The target is a membrane protein from Mycolicibacterium wolinskyi.

Target sequence, possibly a single domain: MPAVLAVGTPTAAAKNGDTHVTGQGIEQTIDCNNSTLFVNGTGNQVNALGTCWAVTVQGSSNVVIADNVVNDITVYGWDQTVFFKNGAPVLVDRGRELGMTNRLDRVPA

Starting nanobody, numbered sequentially like the target: QVQLQESGGGLVQAGGSLRLSCAASGSIENVISMTWYRQAPGKQREWVATMLKNGDTYYASSVEGRFTLSRDNAKNTVYLQMNSLKPEDTAVYYCNLLLIDGSYWGQGTQVTVSS

The predicted pose of the binder on its target:
Amino acid sequence: MPAVLAVGTPTAAAKNGDTHVTGQGIEQTIDCNNSTLFVNGTGNQVNALGTCWAVTVQGSSNVVIADNVVNDITVYGWDQTVFFKNGAPVLVDRGRELGMTNRLDRVPA
Amino acid sequence: QVQLQESGGGLVQAGGSLRLSCAASGSIENVISMTWYRQAPGKQREWVATMLKNGDTYYASSVEGRFTLSRDNAKNTVYLQMNSLKPEDTAVYYCNLLLIDGSYWGQGTQVTVSS
Repeated sequence: MPAVLAVGTPTAAAKNGDTHVTGQGIEQTIDCNNSTLFVNGTGNQVNALGTCWAVTVQGSSNVVIADNVVNDITVYGWDQTVFFKNGAPVLVDRGRELGMTNRLDRVPA
Repeated sequence: QVQLQESGGGLVQAGGSLRLSCAASGSIENVISMTWYRQAPGKQREWVATMLKNGDTYYASSVEGRFTLSRDNAKNTVYLQMNSLKPEDTAVYYCNLLLIDGSYWGQGTQVTVSS
């Protein structure tokens, strides 16, 4: 959103689309700042602070710990974990047919 | 390849304690997570507890406050201390280690809690 300049109310140019963590074995703490968090790849571990509008995870062996998720948690792939502490997101598990499980659970704050 | 062996299950009276062990054939220092699941007869497998590489722990609400994860990296072993056991905790308990190339499962250990 490079056009924070001038289109009247600047509030949102930065209402701020997406946060991406893409790679292999990344360990990161981020502030979601009401964005959609996308985690793509293998073996990434993300501690998502603040509020995520949504969380989408693709790949395998990724772990996301989120403070608060508003709209949805959507997971594709295998052996993915999304733990969330607050919110009432819709949980969508698109992965797996072969006995591998994704883990989408509320955990105590 | 990592091989896992669970142990420590058995029969215990309600209110009692057990400590489960999950011994790995290799180092556990760099695993992404270490997880216990359980499965009672006729039920779906249920998540119990997870420890991340950095040592942070998370528990299912049904066991929080009663179960505690720990590990001993020198012995390549993950432990589940189960206190205040209830008949509803009766299940086969499985250990899972998650690595970057996938996950590895043990064979399970039976826990039976009588009332």

All structures and binding effects here are computational predictions, with no experimental measurements behind them.

## Variant 1: L98G

L98G likely favors complex formation. Leu98, in the binder's CDR3 loop, rests against target Ser61 and Asp79, whereas glycine only grazes Asp79. Binder Tyr37 gains contact with target Thr101, binder Trp47 loses target Val107, and binder Ser103 trades its hydrogen bond to Asp79 for packing. Removing a bulky side chain may let the loop settle against this polar patch. This variant becomes the reference, the best design so far, on which further changes are made.

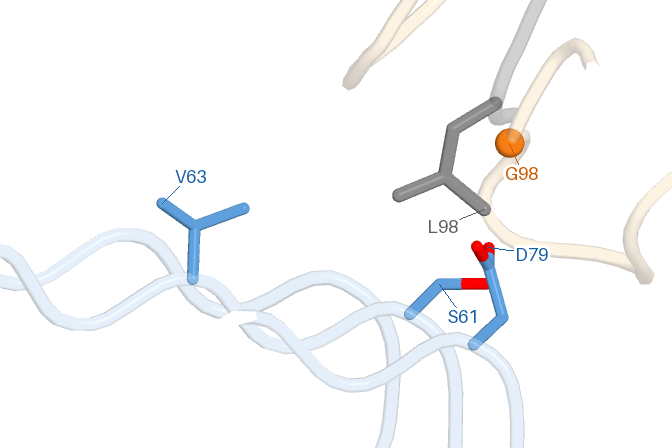
L98G near target Ser61, Val63 and Asp79, with the old side chain gray, the new one orange and target residues blue. Only one of the repeated predictions is pictured each time, with dashes for its possible hydrogen bonds; the text goes by what most predictions agree on, which may be fewer bonds.

## Variant 2: S103Q

Here S103Q, in CDR3, is examined. Predicted binding is diminished by it. Serine lies against target Asp79; the longer glutamine also reaches Trp78 and hydrogen-bonds to Asp79 and the Thr101 backbone. Binder Ser33 and Arg45 gain hydrogen bonds too. However, binder Ile32 shifts from target Gly43 and Gln45 to Ser61, and binder Leu52 loses target Ile65. The lost packing may outweigh the gains in this setting. The reference stays.

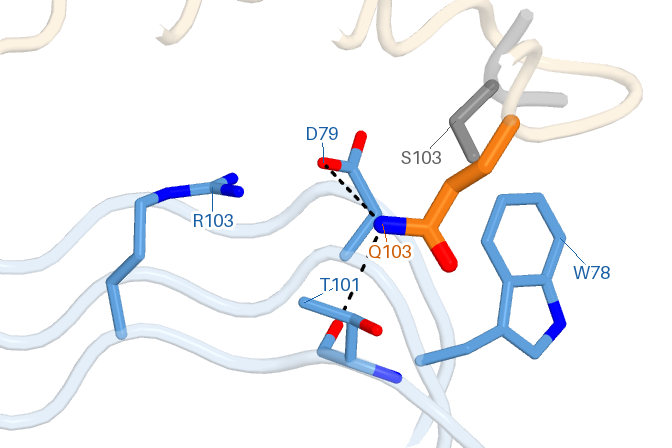
S103Q with target Trp78, Asp79, Thr101 and Arg103.

## Variant 3: L52I + K53R + L99F

L52I + K53R + L99F is predicted to be unfavorable for binding. In CDR2, Ile52 keeps leucine's contact with target Val63 but loses Ile65. Arg53 preserves lysine's salt bridge to target Glu27 and adds a hydrogen bond to the Gly43 backbone. In CDR3, Phe99 retains leucine's backbone hydrogen bond to target Ser61. Reduced hydrophobic contact could explain the decline, but no change is isolated, and none is kept.

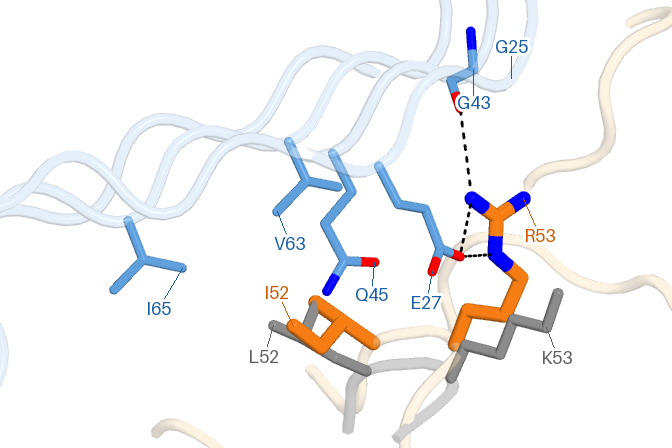
K53R and L52I near target Glu27, Gly43, Gln45, Val63 and Ile65.

## Variant 4: Y58K

Y58K likely disfavors complex formation strongly. Tyr58, in CDR2, covers a hydrophobic patch formed by target Ile65, Phe83 and Val107. With lysine, no reliable complex is predicted, so new contacts cannot be assigned. A flexible, charged chain is probably a poor substitute for a broad ring on this surface. Tyrosine stays.

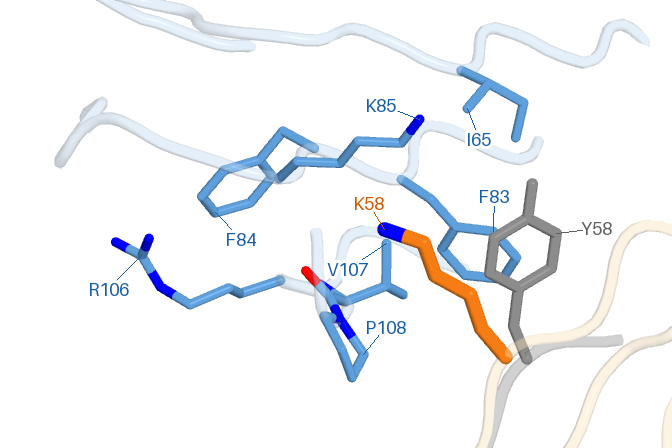
Y58K, overlaid on the reference pose, near target Ile65, Phe83 and Val107.

## Variant 5: T35Y + Y58W + I100S

Next comes T35Y + Y58W + I100S. Modelled binding is greatly diminished, and the binder's placement becomes uncertain. In the reference, CDR1 Thr35 touches target Arg103, Tyr58 covers the hydrophobic patch, and CDR3 Ile100 meets target Gln24 and Thr42. The larger rings may crowd their sites, and serine offers less packing surface, but these effects cannot be separated. All are discarded.

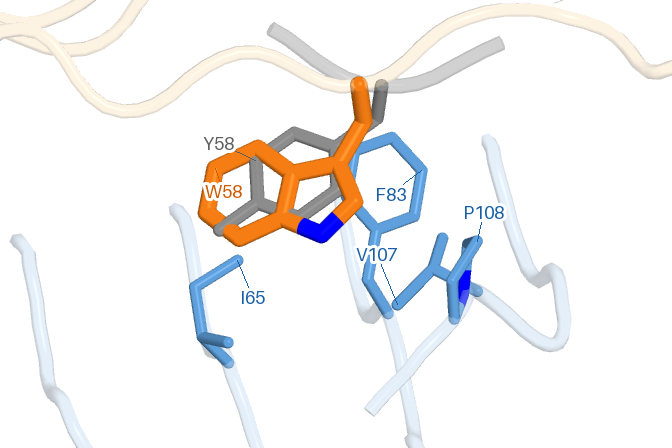
Y58W with target Ile65, Phe83, Val107 and Pro108.

## Variant 6: G102Y

G102Y is computed to be unfavorable for binding. Gly102, in CDR3, only brushes target Ser61, and tyrosine makes similarly faint contact with target Trp78. Neighboring binder Ser103 loses its packing against target Asp79. The ring gains little and may disturb a loop shape that glycine's flexibility allows. The reference is unchanged.

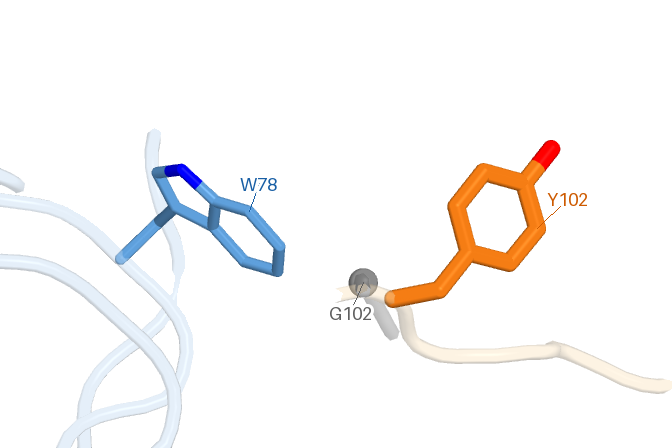
G102Y beside target Trp78.

## Variant 7: G102H

G102H likely disfavors complex formation by a wide margin. Histidine merely skims target Ser61 and Asp79, adding little over glycine. Binder Arg45 gains a hydrogen bond to target Thr101, and binder Trp47 regains target Val107. Lost, however, are the binder-to-target contacts of Thr35 with Arg103 and Ser103 with Asp79, and the salt bridge of Lys53 with Glu27. A ring here seems to unsettle the wider interface, so glycine stays.

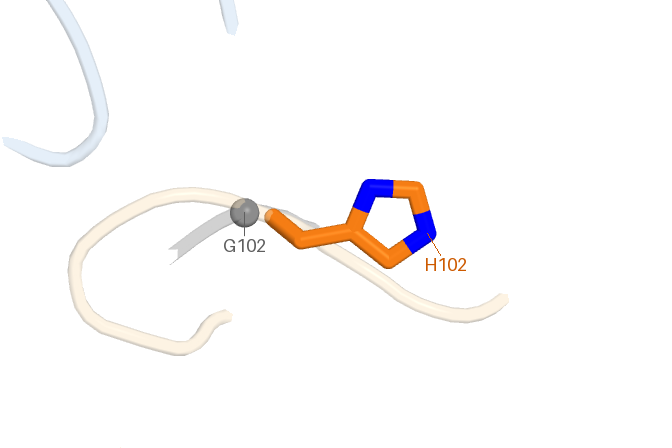
G102H, with no target residue close enough to be drawn.

## Variant 8: K53T

Here K53T is examined. Predicted binding is sharply diminished, with no dependable binding geometry. Binder Lys53 forms a salt bridge with target Glu27, which the short, uncharged threonine cannot reproduce. That pairing may help position CDR2, and lysine is retained.

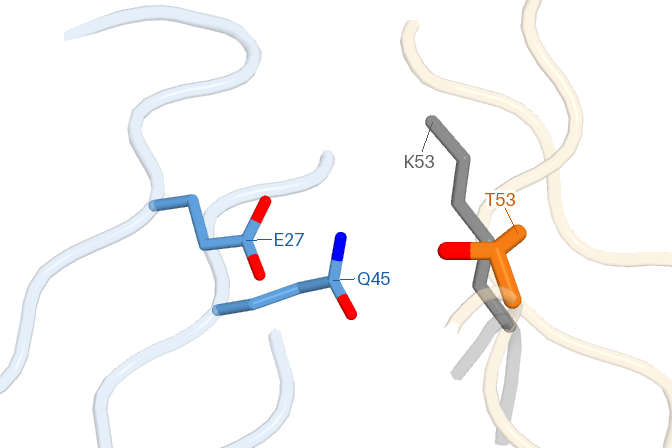
K53T near target Glu27 and Gln45.

## Variant 9: G98K

G98K is predicted to be highly unfavorable for binding. Binder Gly98 sits just at the edge of target Asp79, so a positive charge might seem a natural partner, yet the complex can no longer be modelled reliably. Together with the gain from removing leucine, this suggests that space matters more here than charge. Glycine remains.

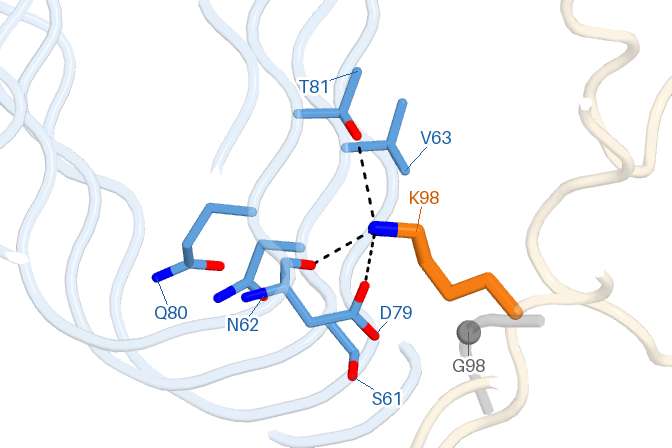
G98K among target Ser61, Val63, Asp79 and Thr81.

## Variant 10: E29S + T35N + S103Q

E29S + T35N + S103Q likely favors complex formation. Position 29, in CDR1, has no stable target contact as either residue. Asn35 keeps threonine's packing against target Arg103 and adds a hydrogen bond, for which its amide oxygen is well suited. Gln103 extends beyond serine's contact with target Asp79 to Trp78 and Thr101, hydrogen-bonding to the Thr101 backbone.

Elsewhere, binder Ser33 gains a hydrogen bond to Asp79, binder Trp47 recovers target Val107, and binder Gln44 loses a hydrogen bond to target Arg96. Binder Ile32 again moves from target Gly43 and Gln45 to Ser61. Since S103Q alone was unfavorable, its companions appear to matter, though neither is isolated. This variant becomes the reference.

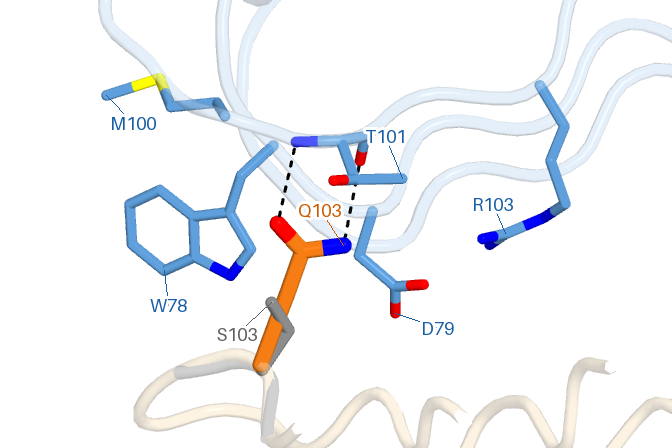
S103Q, with the old binder overlaid on the new pose, near target Trp78, Asp79, Thr101 and Arg103.

## Variant 11: N35D + Y59K + G102A

The next variant carries N35D + Y59K + G102A. Computed binding is greatly diminished, and no trustworthy complex emerges. In the reference, Asn35 hydrogen-bonds to target Arg103, CDR2 Tyr59 lightly touches target Val107 and Pro108, and Gly102 grazes target Trp78. Aspartate could pair with Arg103, but might also be repelled by target Asp79, while alanine restricts the loop. The cause is unresolved, and none of the changes is kept.

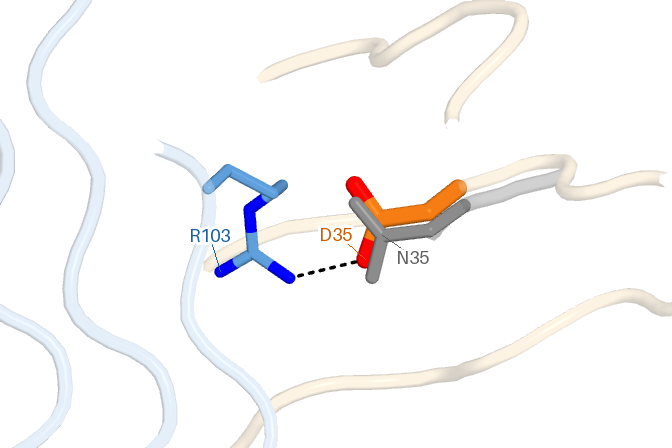
N35D with target Arg103.

## Variant 12: N35L

N35L is predicted to be very unfavorable for binding, leaving the binder without a well-defined position. Leucine resembles asparagine in size, but its side chain cannot hydrogen-bond to target Arg103. A hydrocarbon beside this charged group is probably costly, and asparagine stays.

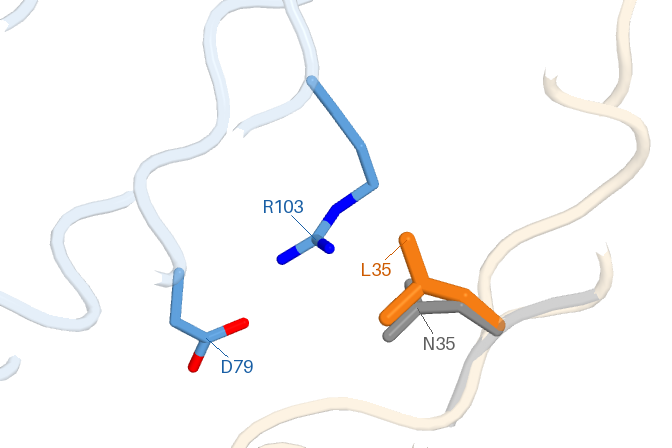
N35L, overlaid on the reference pose, near target Asp79 and Arg103.

## Variant 13: S33R + Y58H + G102F

S33R + Y58H + G102F likely disfavors complex formation strongly, and its contacts cannot be determined. In the reference, CDR1 Ser33 hydrogen-bonds to both target Asp79 and Arg103; arginine would bring bulk there and could repel Arg103. Histidine offers the hydrophobic patch a smaller, more polar ring than Tyr58, and phenylalanine replaces the flexible Gly102. Any of these could contribute, and all are dropped.

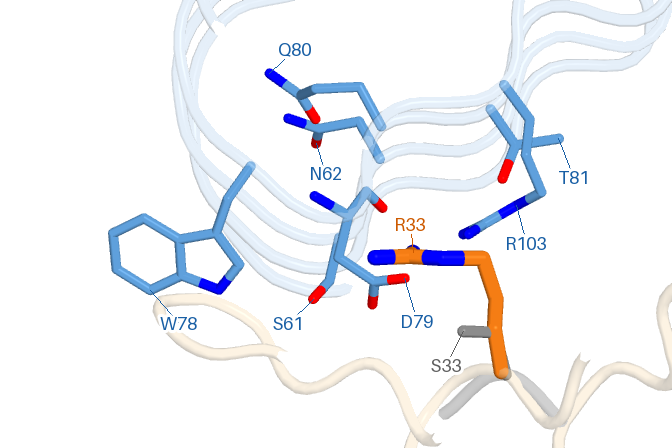
S33R, overlaid on the reference pose, near target Ser61, Asp79 and Arg103.

## Variant 14: L52T

Here L52T is examined. Predicted binding is essentially unaffected by it. In the current reference, binder Leu52 contacts target Val63 but no longer Ile65, and threonine preserves the Val63 contact. A modest nonpolar surface seems sufficient. With no clear gain, leucine stays.

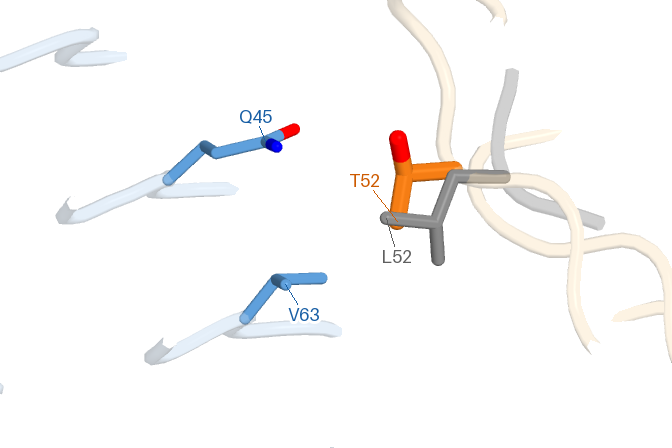
L52T with target Gln45 and Val63.

## Variant 15: I32N + Y58M + G98H

I32N + Y58M + G98H is computed to be highly unfavorable for binding, with no convincing docked arrangement. The changes replace CDR1 Ile32, which leans on target Ser61, remove the ring of Tyr58 from the hydrophobic patch, and add bulk beside target Asp79. The latter two echo earlier losses, but their shares are unknown. The reference stands.

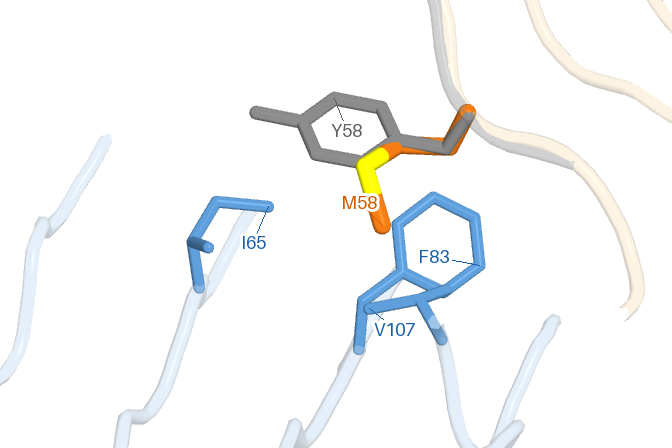
Y58M, overlaid on the reference pose, near target Ile65, Phe83 and Val107.

## Variant 16: N54T + D56E + G98K

N54T + D56E + G98K likely disfavors complex formation severely, and again the binder cannot be placed reliably. Asn54 and Asp56, in CDR2, have only marginal contact with target Gln45, as does Gly98 with target Asp79. G98K alone caused a large loss on an earlier reference and could suffice here, so little is learned about the other two changes. None is carried forward.

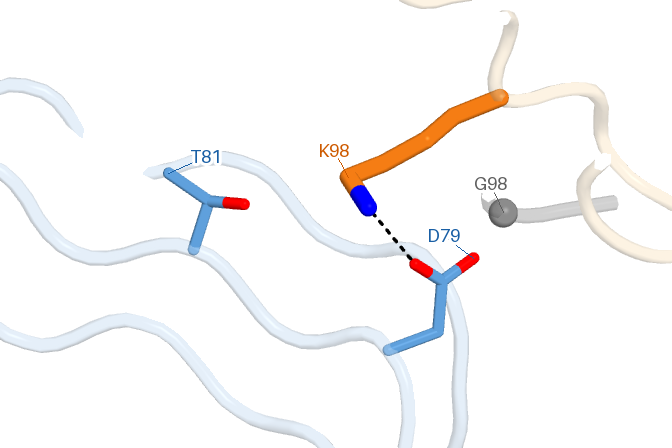
G98K near target Asp79 and Thr81.

## Variant 17: L99E

Here L99E is examined. Predicted binding is greatly enhanced by it. In the current reference, binder Leu99 only skims target Ser61, Trp78 and Asp79. Glu99 hydrogen-bonds to these residues through its backbone, and binder Ile100 gains backbone hydrogen bonds to target Ser60 and Ser61.

Because the new bonds come from the main chain, glutamate probably acts indirectly, perhaps tolerating solvent better than leucine and letting CDR3 lie closer to the target's loops. The contacts do not explain what its charge contributes. This variant becomes the reference.

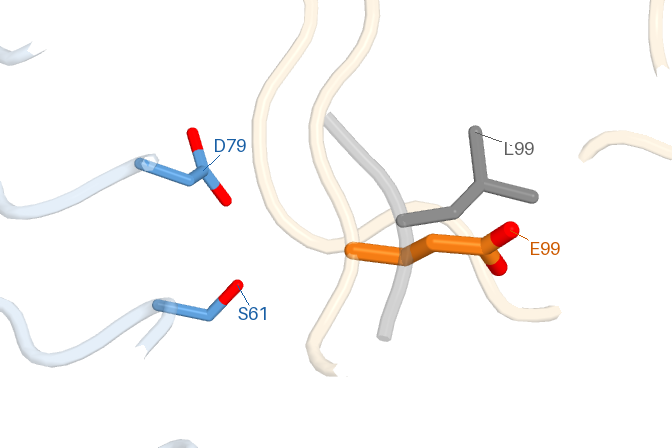
L99E with target Ser61 and Asp79.

## Variant 18: Y58S

Y58S is predicted to be very unfavorable for binding, and no credible complex is obtained. Serine retains a hydroxyl but lacks the ring that spans target Ile65, Phe83 and Val107. As with lysine, the loss of this broad contact is the probable cause. Tyrosine is kept.

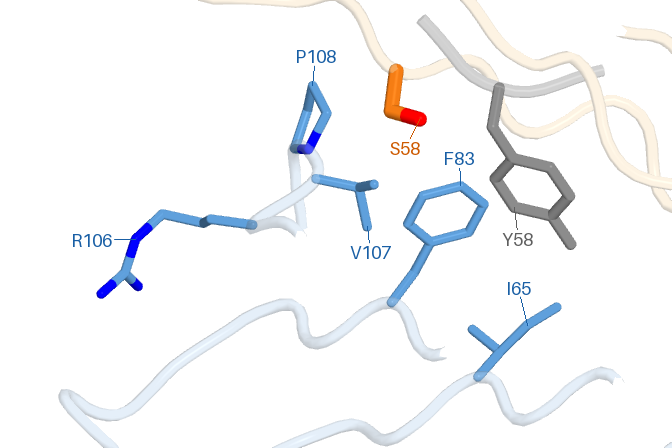
Y58S near target Ile65, Phe83, Val107 and Pro108.

## The resulting design and its target

The best design is variant 17, which carries E29S + T35N + L98G + L99E + S103Q. Its interface is modelled with confidence, and its predicted binding is far better than that of the starting nanobody.

Final sequence: QVQLQESGGGLVQAGGSLRLSCAASGSISNVISMNWYRQAPGKQREWVATMLKNGDTYYASSVEGRFTLSRDNAKNTVYLQMNSLKPEDTAVYYCNLGEIDGQYWGQGTQVTVSS

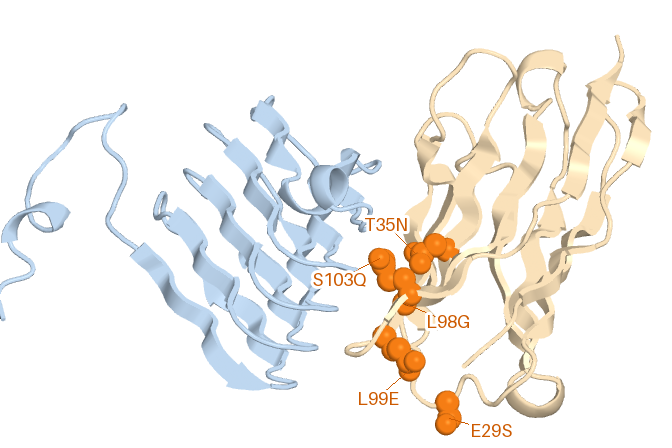
The final complex, with the target pale blue, the binder pale orange and side chains that differ from the start as orange spheres.

On the target's hydrophobic patch of Ile65, Phe83 and Val107, the predictions favor tyrosine at binder position 58, supported by Trp47 and Thr50. Every variant replacing this tyrosine fares much worse, although only lysine and serine are tried alone. Nearby target Val63 accepts either leucine or threonine at binder position 52.

Around target Asp79 and Arg103, they favor compact hydrogen-bonding side chains, Ser33 and Asn35, with binder Tyr37 also bonding to Arg103. Binder Gln103 reaches target Trp78 and Thr101, but appears in an improvement only alongside other changes. Along the target loops bearing Ser60, Ser61, Trp78 and Asp79, the preference is for close backbone contact from binder Glu99 and Ile100, flanked by glycines at 98 and 102.

The predictions argue against bulk at binder position 98, rings at 102 and leucine at 35. They also favor keeping Lys53 over threonine, although its salt bridge to target Glu27 is not among the final contacts.